# A minibinder for DNA polymerase III subunit gamma/tau from Ketogulonicigenium

Target sequence: MQFVVNDHVAVGPQTLFDHISDVALLEQMVKRGGASIHRTDGGSGATVGASWMIGVPFRGRTQDVSMKLVEVQAPRLMRIAFASGGVEGEISLVLTPAEGAGTDTVFTMEMGANSLIGRLLLQSLKLARGTISNRIRKRVGNYLHLAEARARA

Starting binder: MSEFQEAFLSAMPPEFLREVRREMSEDDIREFFEDFYDFVYDGDDDDDDEDEAIMDFLKLILIAAAFNKQ

Predicted structure:
């Protein structure tokens, strides 16, 4: 199951890459959203092998999501693998220089299932693909366009 | 909510539906679709849009993970 969304950001690829590789910002966003996050690889920064365990409170329990940075080609590619409870996959962001010193982006989310419940989720997403794609485009766009505001600061 | 659940289940392959009904309780199926409905329709009105990118991604993954057997 794959979702692909495109965007254009009015900062150069290196500036946008610095934004998406800002691990401290991403960790703060997770914590503000009510989840816990801790780094599990013993390292720092956005390097291949960087790994996190994210704990999200739900229905009186904490549900865990693992994430791992599996590919980095600065300033044009970042790829993260994820897994939780019978669902697994990866997300990637490809940055390409655009006219006017901006960046064209391609966000890809690939999802697979290794459980019945995960397969039920993938079937449900397939039936709601248009709505889910639009939601992803909006949310990823908001995150990426934060780089424009941060560059003017 | 049962209308939302039924619309989705009726559009799925019959062989898969038989497997779902064999392996999941009716309560588990109902709770799954309650969470999925909330993800699709109820979680989008937050004014803090930057945080929502990561939390939406986590919520999507957690719909499946949250159905730990009871």

All structures and binding effects described here are inferred by computation, not observed in experiments.

## Helix 2 and the rim of the interface

The first variant is V20L+E50W. Binder V20 rests on target L116 and L120, and E50, in a loop, touches target L146. Predicted binding is about the same, so the starting design remains the parent. L20 keeps the valine's partners and W50 also reaches target L25 and M29, without net benefit.

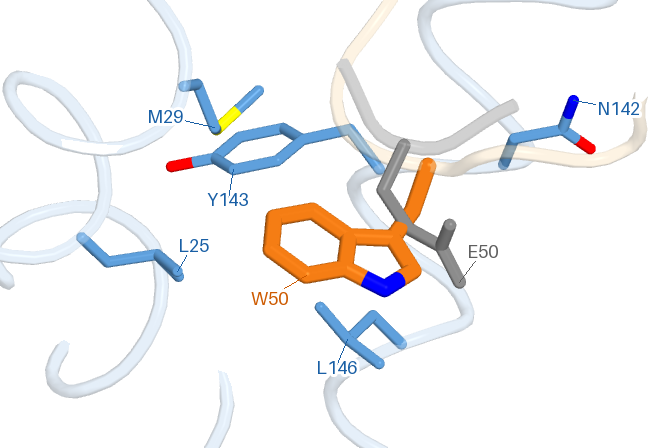
E50W near target L25, M29 and L146, with the old side chain gray, the new one orange and target residues blue. Dashes in these pictures mark polar contacts in a single prediction; the text follows the consensus of the predictions, so the two can differ.

In F16L+E52G+F57L+N68K, binder F16 starts out against target L116, R119, L120 and Q123. On helix 4, E52 pairs with target R139 and F57 sits among M67, F82, I91 and M109, while N68 has no steady partner. The modelled interaction hardly changes, and the parent stays. Both leucines touch less and the salt bridge goes, so these contacts may be dispensable, or their loss offset elsewhere.

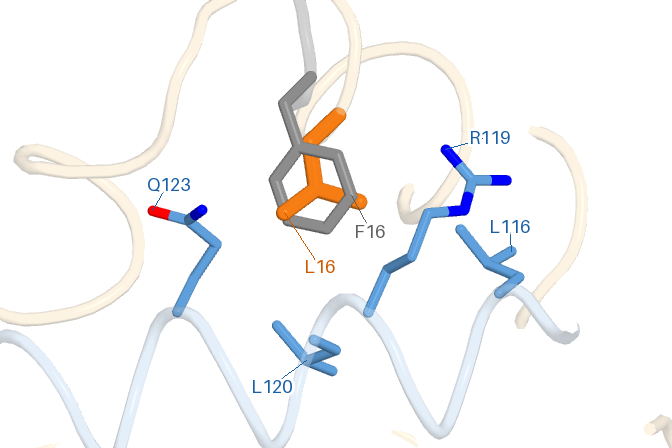
F16L beside target L116, R119, L120 and Q123.

M24W+D35V+D51W+F67Y alters two salt bridges, from binder D35 to target R59 and from D51 to target R32. M24 covers target L116, I117 and L120, and F67 touches I117. This variant is predicted to bind worse. Packing largely persists and Y67 hydrogen-bonds to target R59, but both ion pairs disappear. Other variants will show that either can be spared, so the added bulk may share the blame.

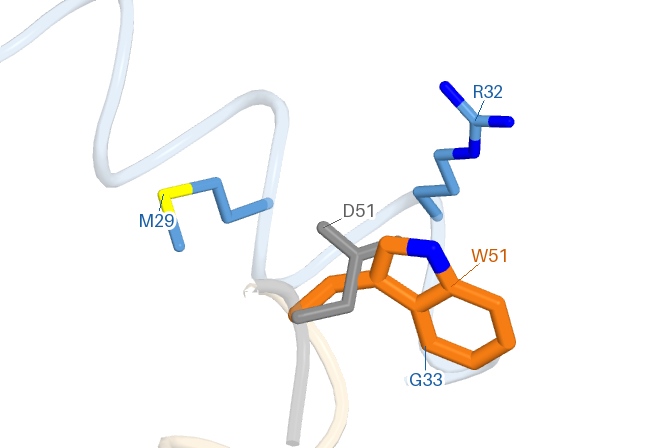
D51W next to target M29, R32 and G33.

Next comes F39L+A65H, where binder F39 lies on target I132 and R135, and A65 on target S84. The pair is expected to make little difference and is not kept. L39 retains only its backbone bond to target R135, while H65 hydrogen-bonds to target Q63 and the G85 backbone. Gain and loss may cancel.

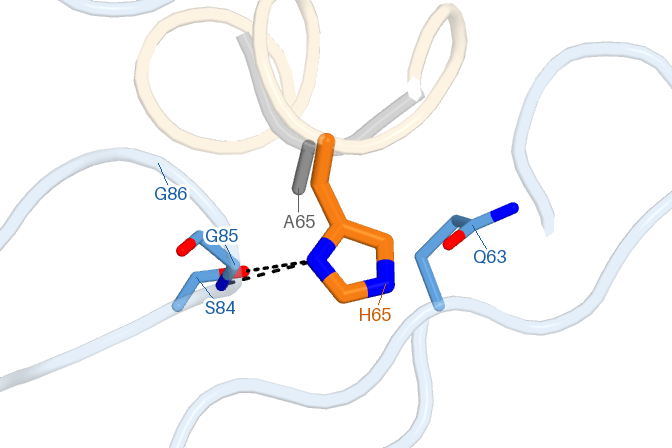
A65H beside target Q63, S84 and G85.

F16R+D35E replaces the binder's ring on the target L116–Q123 stretch and lengthens the acid paired with target R59. The prediction is far worse, with no reliable placement of the binder and thus no contacts to interpret. An arginine among leucines and close to target R119 is a plausible cause, though untested alone.

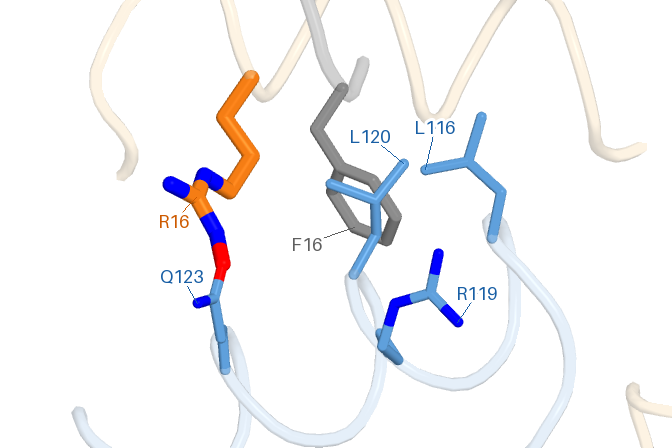
F16R with target L116, R119, L120 and Q123.

## Helix 4 and the surrounding hydrophobic surface

F33Y+L60Y puts tyrosines where binder F33 meets target L120 and L60 meets target M111 and L125. Modelled binding stays level, and the parent is retained. Y33 hydrogen-bonds to target S124 and Y60 turns toward target I132, apparently trading old contacts for equivalent ones.

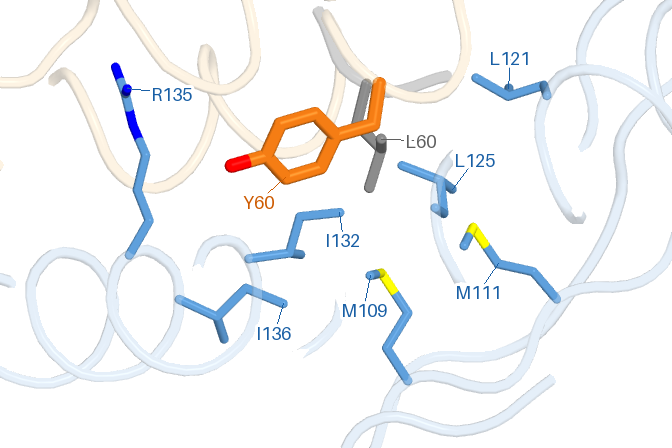
L60Y among target M111, L125 and I132.

In F8M+D51N+A53L+L62S, the old binder residues are F8, on target S124, L127 and A128; D51, paired with R32; A53, against R139; and L62, on V56, Q63 and V65. The modelled interaction gets stronger, and this becomes the parent. L53 extends to target V140 and Y143, plausibly filling space that alanine leaves empty. M8 gives up target A128, N51 loses the salt bridge, and S62 lies against target F58 and Q63. No single edit can be credited.

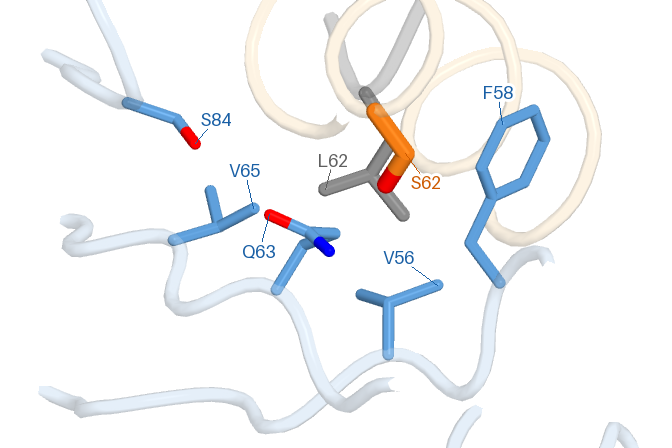
L62S beside target V56, F58, Q63 and V65.

M8I+F36Y+F39L+A64M follows. Binder M8 touches target S124 and L127; F36 nestles among L121, S124, L125 and A128; F39 lies on I132 and R135; and A64 faces I117 and L121. The combination is expected to hurt badly. Y36 bonds to the target S124 backbone but leaves A128, and M64 pushes toward target V87, G118 and L122. Since F39L appeared in a neutral variant, a poorly accommodated hydroxyl or crowding at position 64 seems likelier.

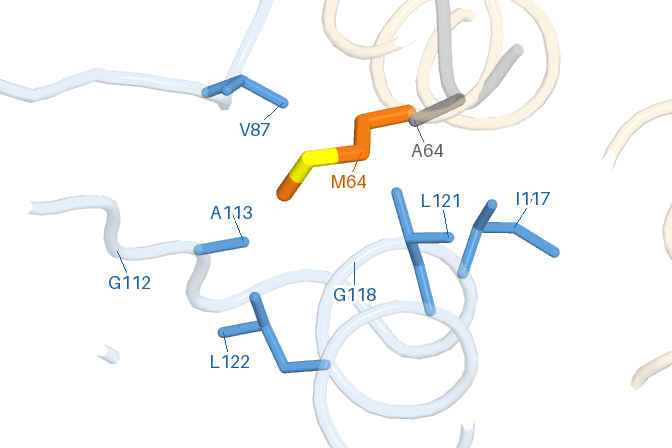
A64M among target V87, I117, G118, L121 and L122.

F16Y+M55R+A65L+N68G revisits the binder's ring near target L120. It also changes M55, on target G33 and A35; A65, on Q63; and N68, which now bonds to the G85 backbone. It is predicted to bind worse. Y16 finds backbone hydrogen bonds and L65 adds packing, but R55 only grazes target G33 and G68 loses G85. Those losses may outweigh the gains.

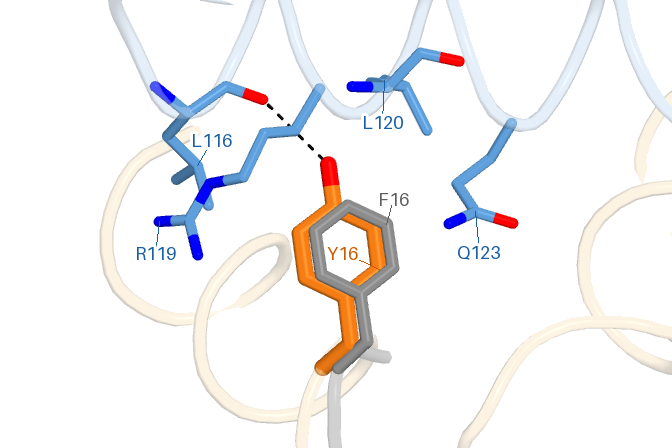
F16Y against target L116, R119, L120 and Q123.

E52G+F57L repeats two earlier edits on the current parent, where binder E52 leans on target R139 and F57 on target F82, I91 and M109. The pair is expected to help, and both edits are carried forward. G52 scarcely reaches target R139 and L57 keeps just F82, yet binder L53 gains target F107 and binder I54 gains target M67. A smaller side chain may let helix 4 settle more closely. The earlier neutral result involved a different parent and additional edits.

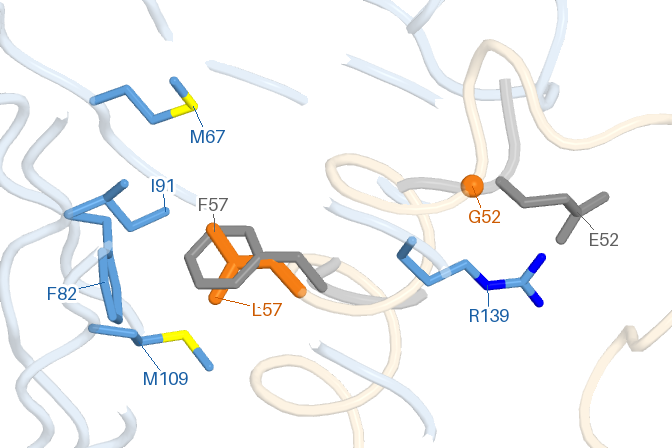
F57L and E52G with target M67, F82, I91, M109 and R139.

In D47F+L60M, binder D47 is a loop residue without a steady partner, and L60 contacts target M111, L121 and L125. This variant is predicted to bind better and takes over as parent. F47 lies on target G33, while M60 exchanges target L121 for M109. A glycine leaves room for a flat ring, and flexible methionine may suit the pocket, so either could contribute.

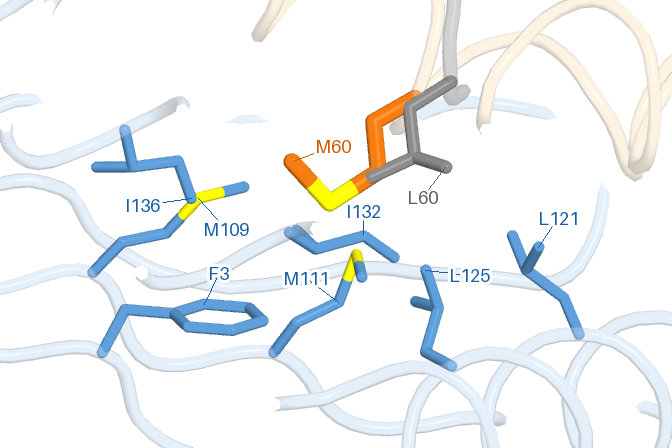
L60M among target M109, M111, L121 and L125.

V20S+L53Y+I63F+A64L shrinks binder V20, on target L120, and enlarges three helix 4 residues. L53 sits among target F107, R139, V140 and Y143, I63 touches L121, and A64 touches I117 and L121. The modelled interaction gets much weaker. S20 loses target L120, and Y53 keeps Y143 but otherwise shifts to M29. F63 and L64 find new partners, yet their bulk may keep the helix from seating properly.

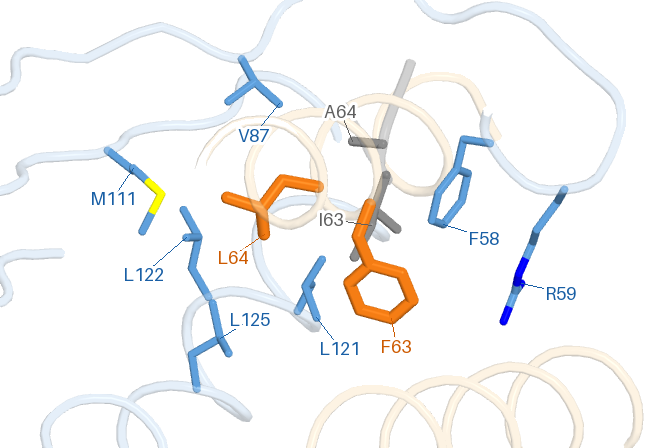
A64L and I63F near target F58, V87, M111 and L121.

## Helix 3 and its neighbours across the target face

F16Q+F33T+D35T+N51Q removes binder rings F16 and F33, which both touch target L120. It also changes D35, paired with target R59 and R61, and N51, bonded to the target M29 backbone. Predicted binding is worse. Q51 keeps its bond and T35 hydrogen-bonds to target R59, but Q16 retains only R119 and T33 has no lasting contact. Uncovering the target's leucines probably costs something.

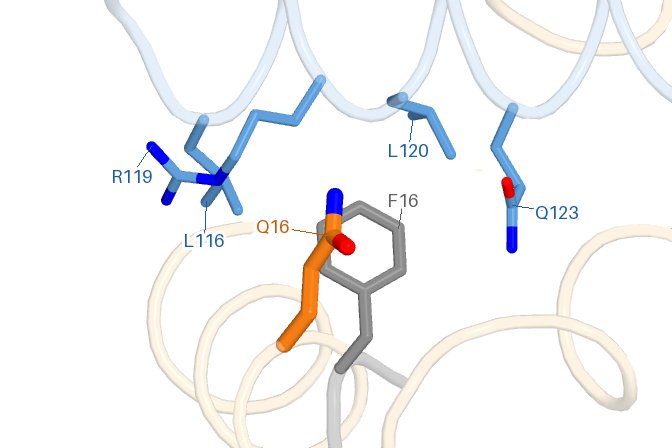
F16Q beside target L116, R119, L120 and Q123.

D35F+L58M changes that same binder aspartate along with L58, which is surrounded by target V30, I54, V56, V65 and M67. No real change in binding is predicted, and the parent stands. M58 keeps target I54, V56 and M67, while F35 lies along target F58, R59 and R61. Binder E31 picks up a salt bridge to R61, perhaps compensating for the lost acid.

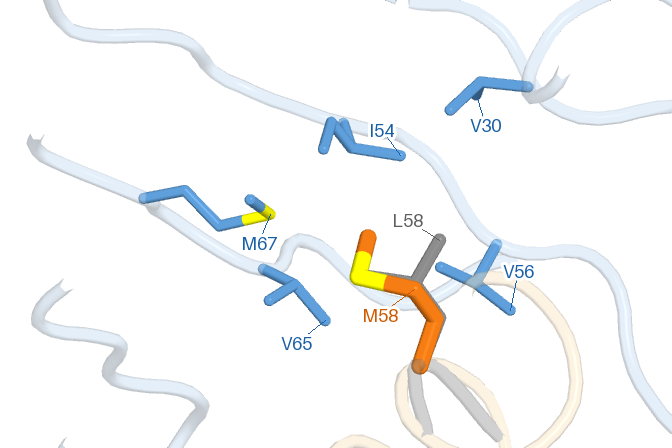
L58M among target V30, I54, V56, V65 and M67.

A11M+E19F+M55K+L58V edits the same binder leucine, plus A11 on target L127, E19 paired with target R119, and M55 on target V30 and G33. The variant is predicted to bind far worse. M11 keeps its partner, but F19 loses the salt bridge, K55 hardly meets the target, and V58 reaches only target V56. Valine seems too short for a pocket where methionine was tolerated, though the other losses may matter too.

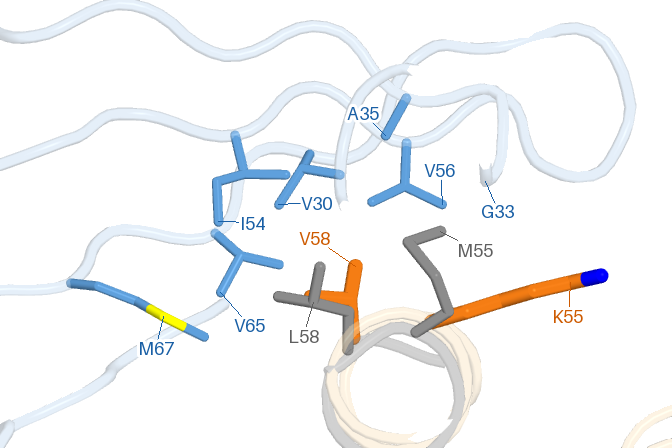
L58V and M55K with target V30, G33, I54, V56 and V65.

E19K+F36A reverses the binder's charge opposite target R119 and trims the ring set among target L121, S124, L125 and A128. The modelled interaction weakens sharply. K19 puts like charges together and A36 makes no stable contact. Repulsion and an emptied hydrophobic site are both credible causes.

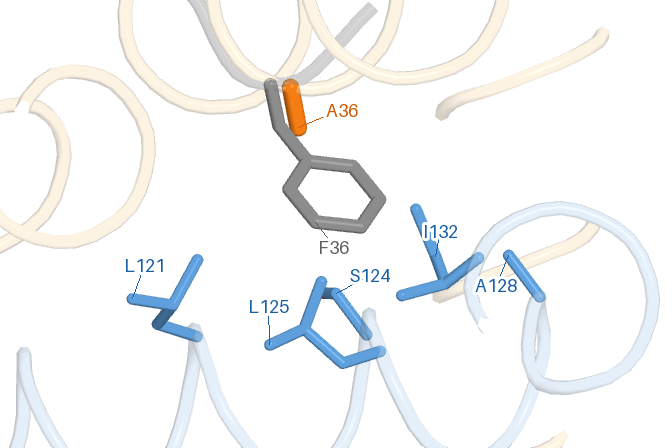
F36A with target L121, S124, L125 and A128.

In M55F+A66L, binder M55 begins on target V30 and G33, and A66 on target Q63. These edits are expected to hurt considerably. L66 adds target F58, but F55 loses V30. Binder N51 also loses its bond to target M29, and binder I54 its contact with target M67, suggesting that the bulkier residues displace helix 4.

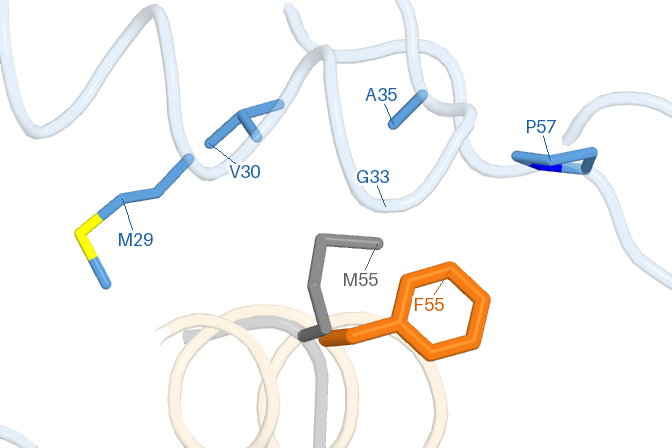
M55F near target M29, V30, G33 and A35.

## The whole interface

The best design carries F8M+D47F+D51N+E52G+A53L+F57L+L60M+L62S. It is predicted to bind far better than the start, with a confidently modelled interface.

Final binder: MSEFQEAMLSAMPPEFLREVRREMSEDDIREFFEDFYDFVYDGDDDFDDENGLIMDLLKMISIAAAFNKQ

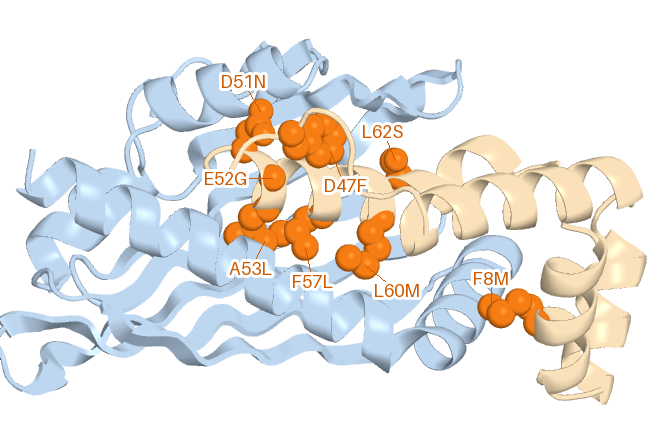
The final complex, with the target pale blue, the binder pale orange and side chains that differ from the start shown as orange spheres.

The predictions favor a helix 4 with hydrophobic side chains of moderate size, although edits always came in groups and single-position preferences remain inferences. Binder L53 fits by target F107, V140 and Y143, L57 and M60 by target M109, and L58 against the strands bearing target I54, V56 and V65. Methionine is favored at binder position 55, where arginine, lysine and phenylalanine all appeared in variants predicted to bind worse.

Across the target's L116–A128 stretch, the predictions favor nonpolar cover from binder F16, V20, F33 and F36. At the rim, they favor binder F47 over target G33 and acids facing the target's arginines, such as E19 by R119 and D56 by R135 and R139, though not every salt bridge is needed.

The changes to avoid, judging by the modelled losses, are positive charge at binder positions 16, 19 or 55, much smaller side chains at 36 or 58, and added bulk in place of A64.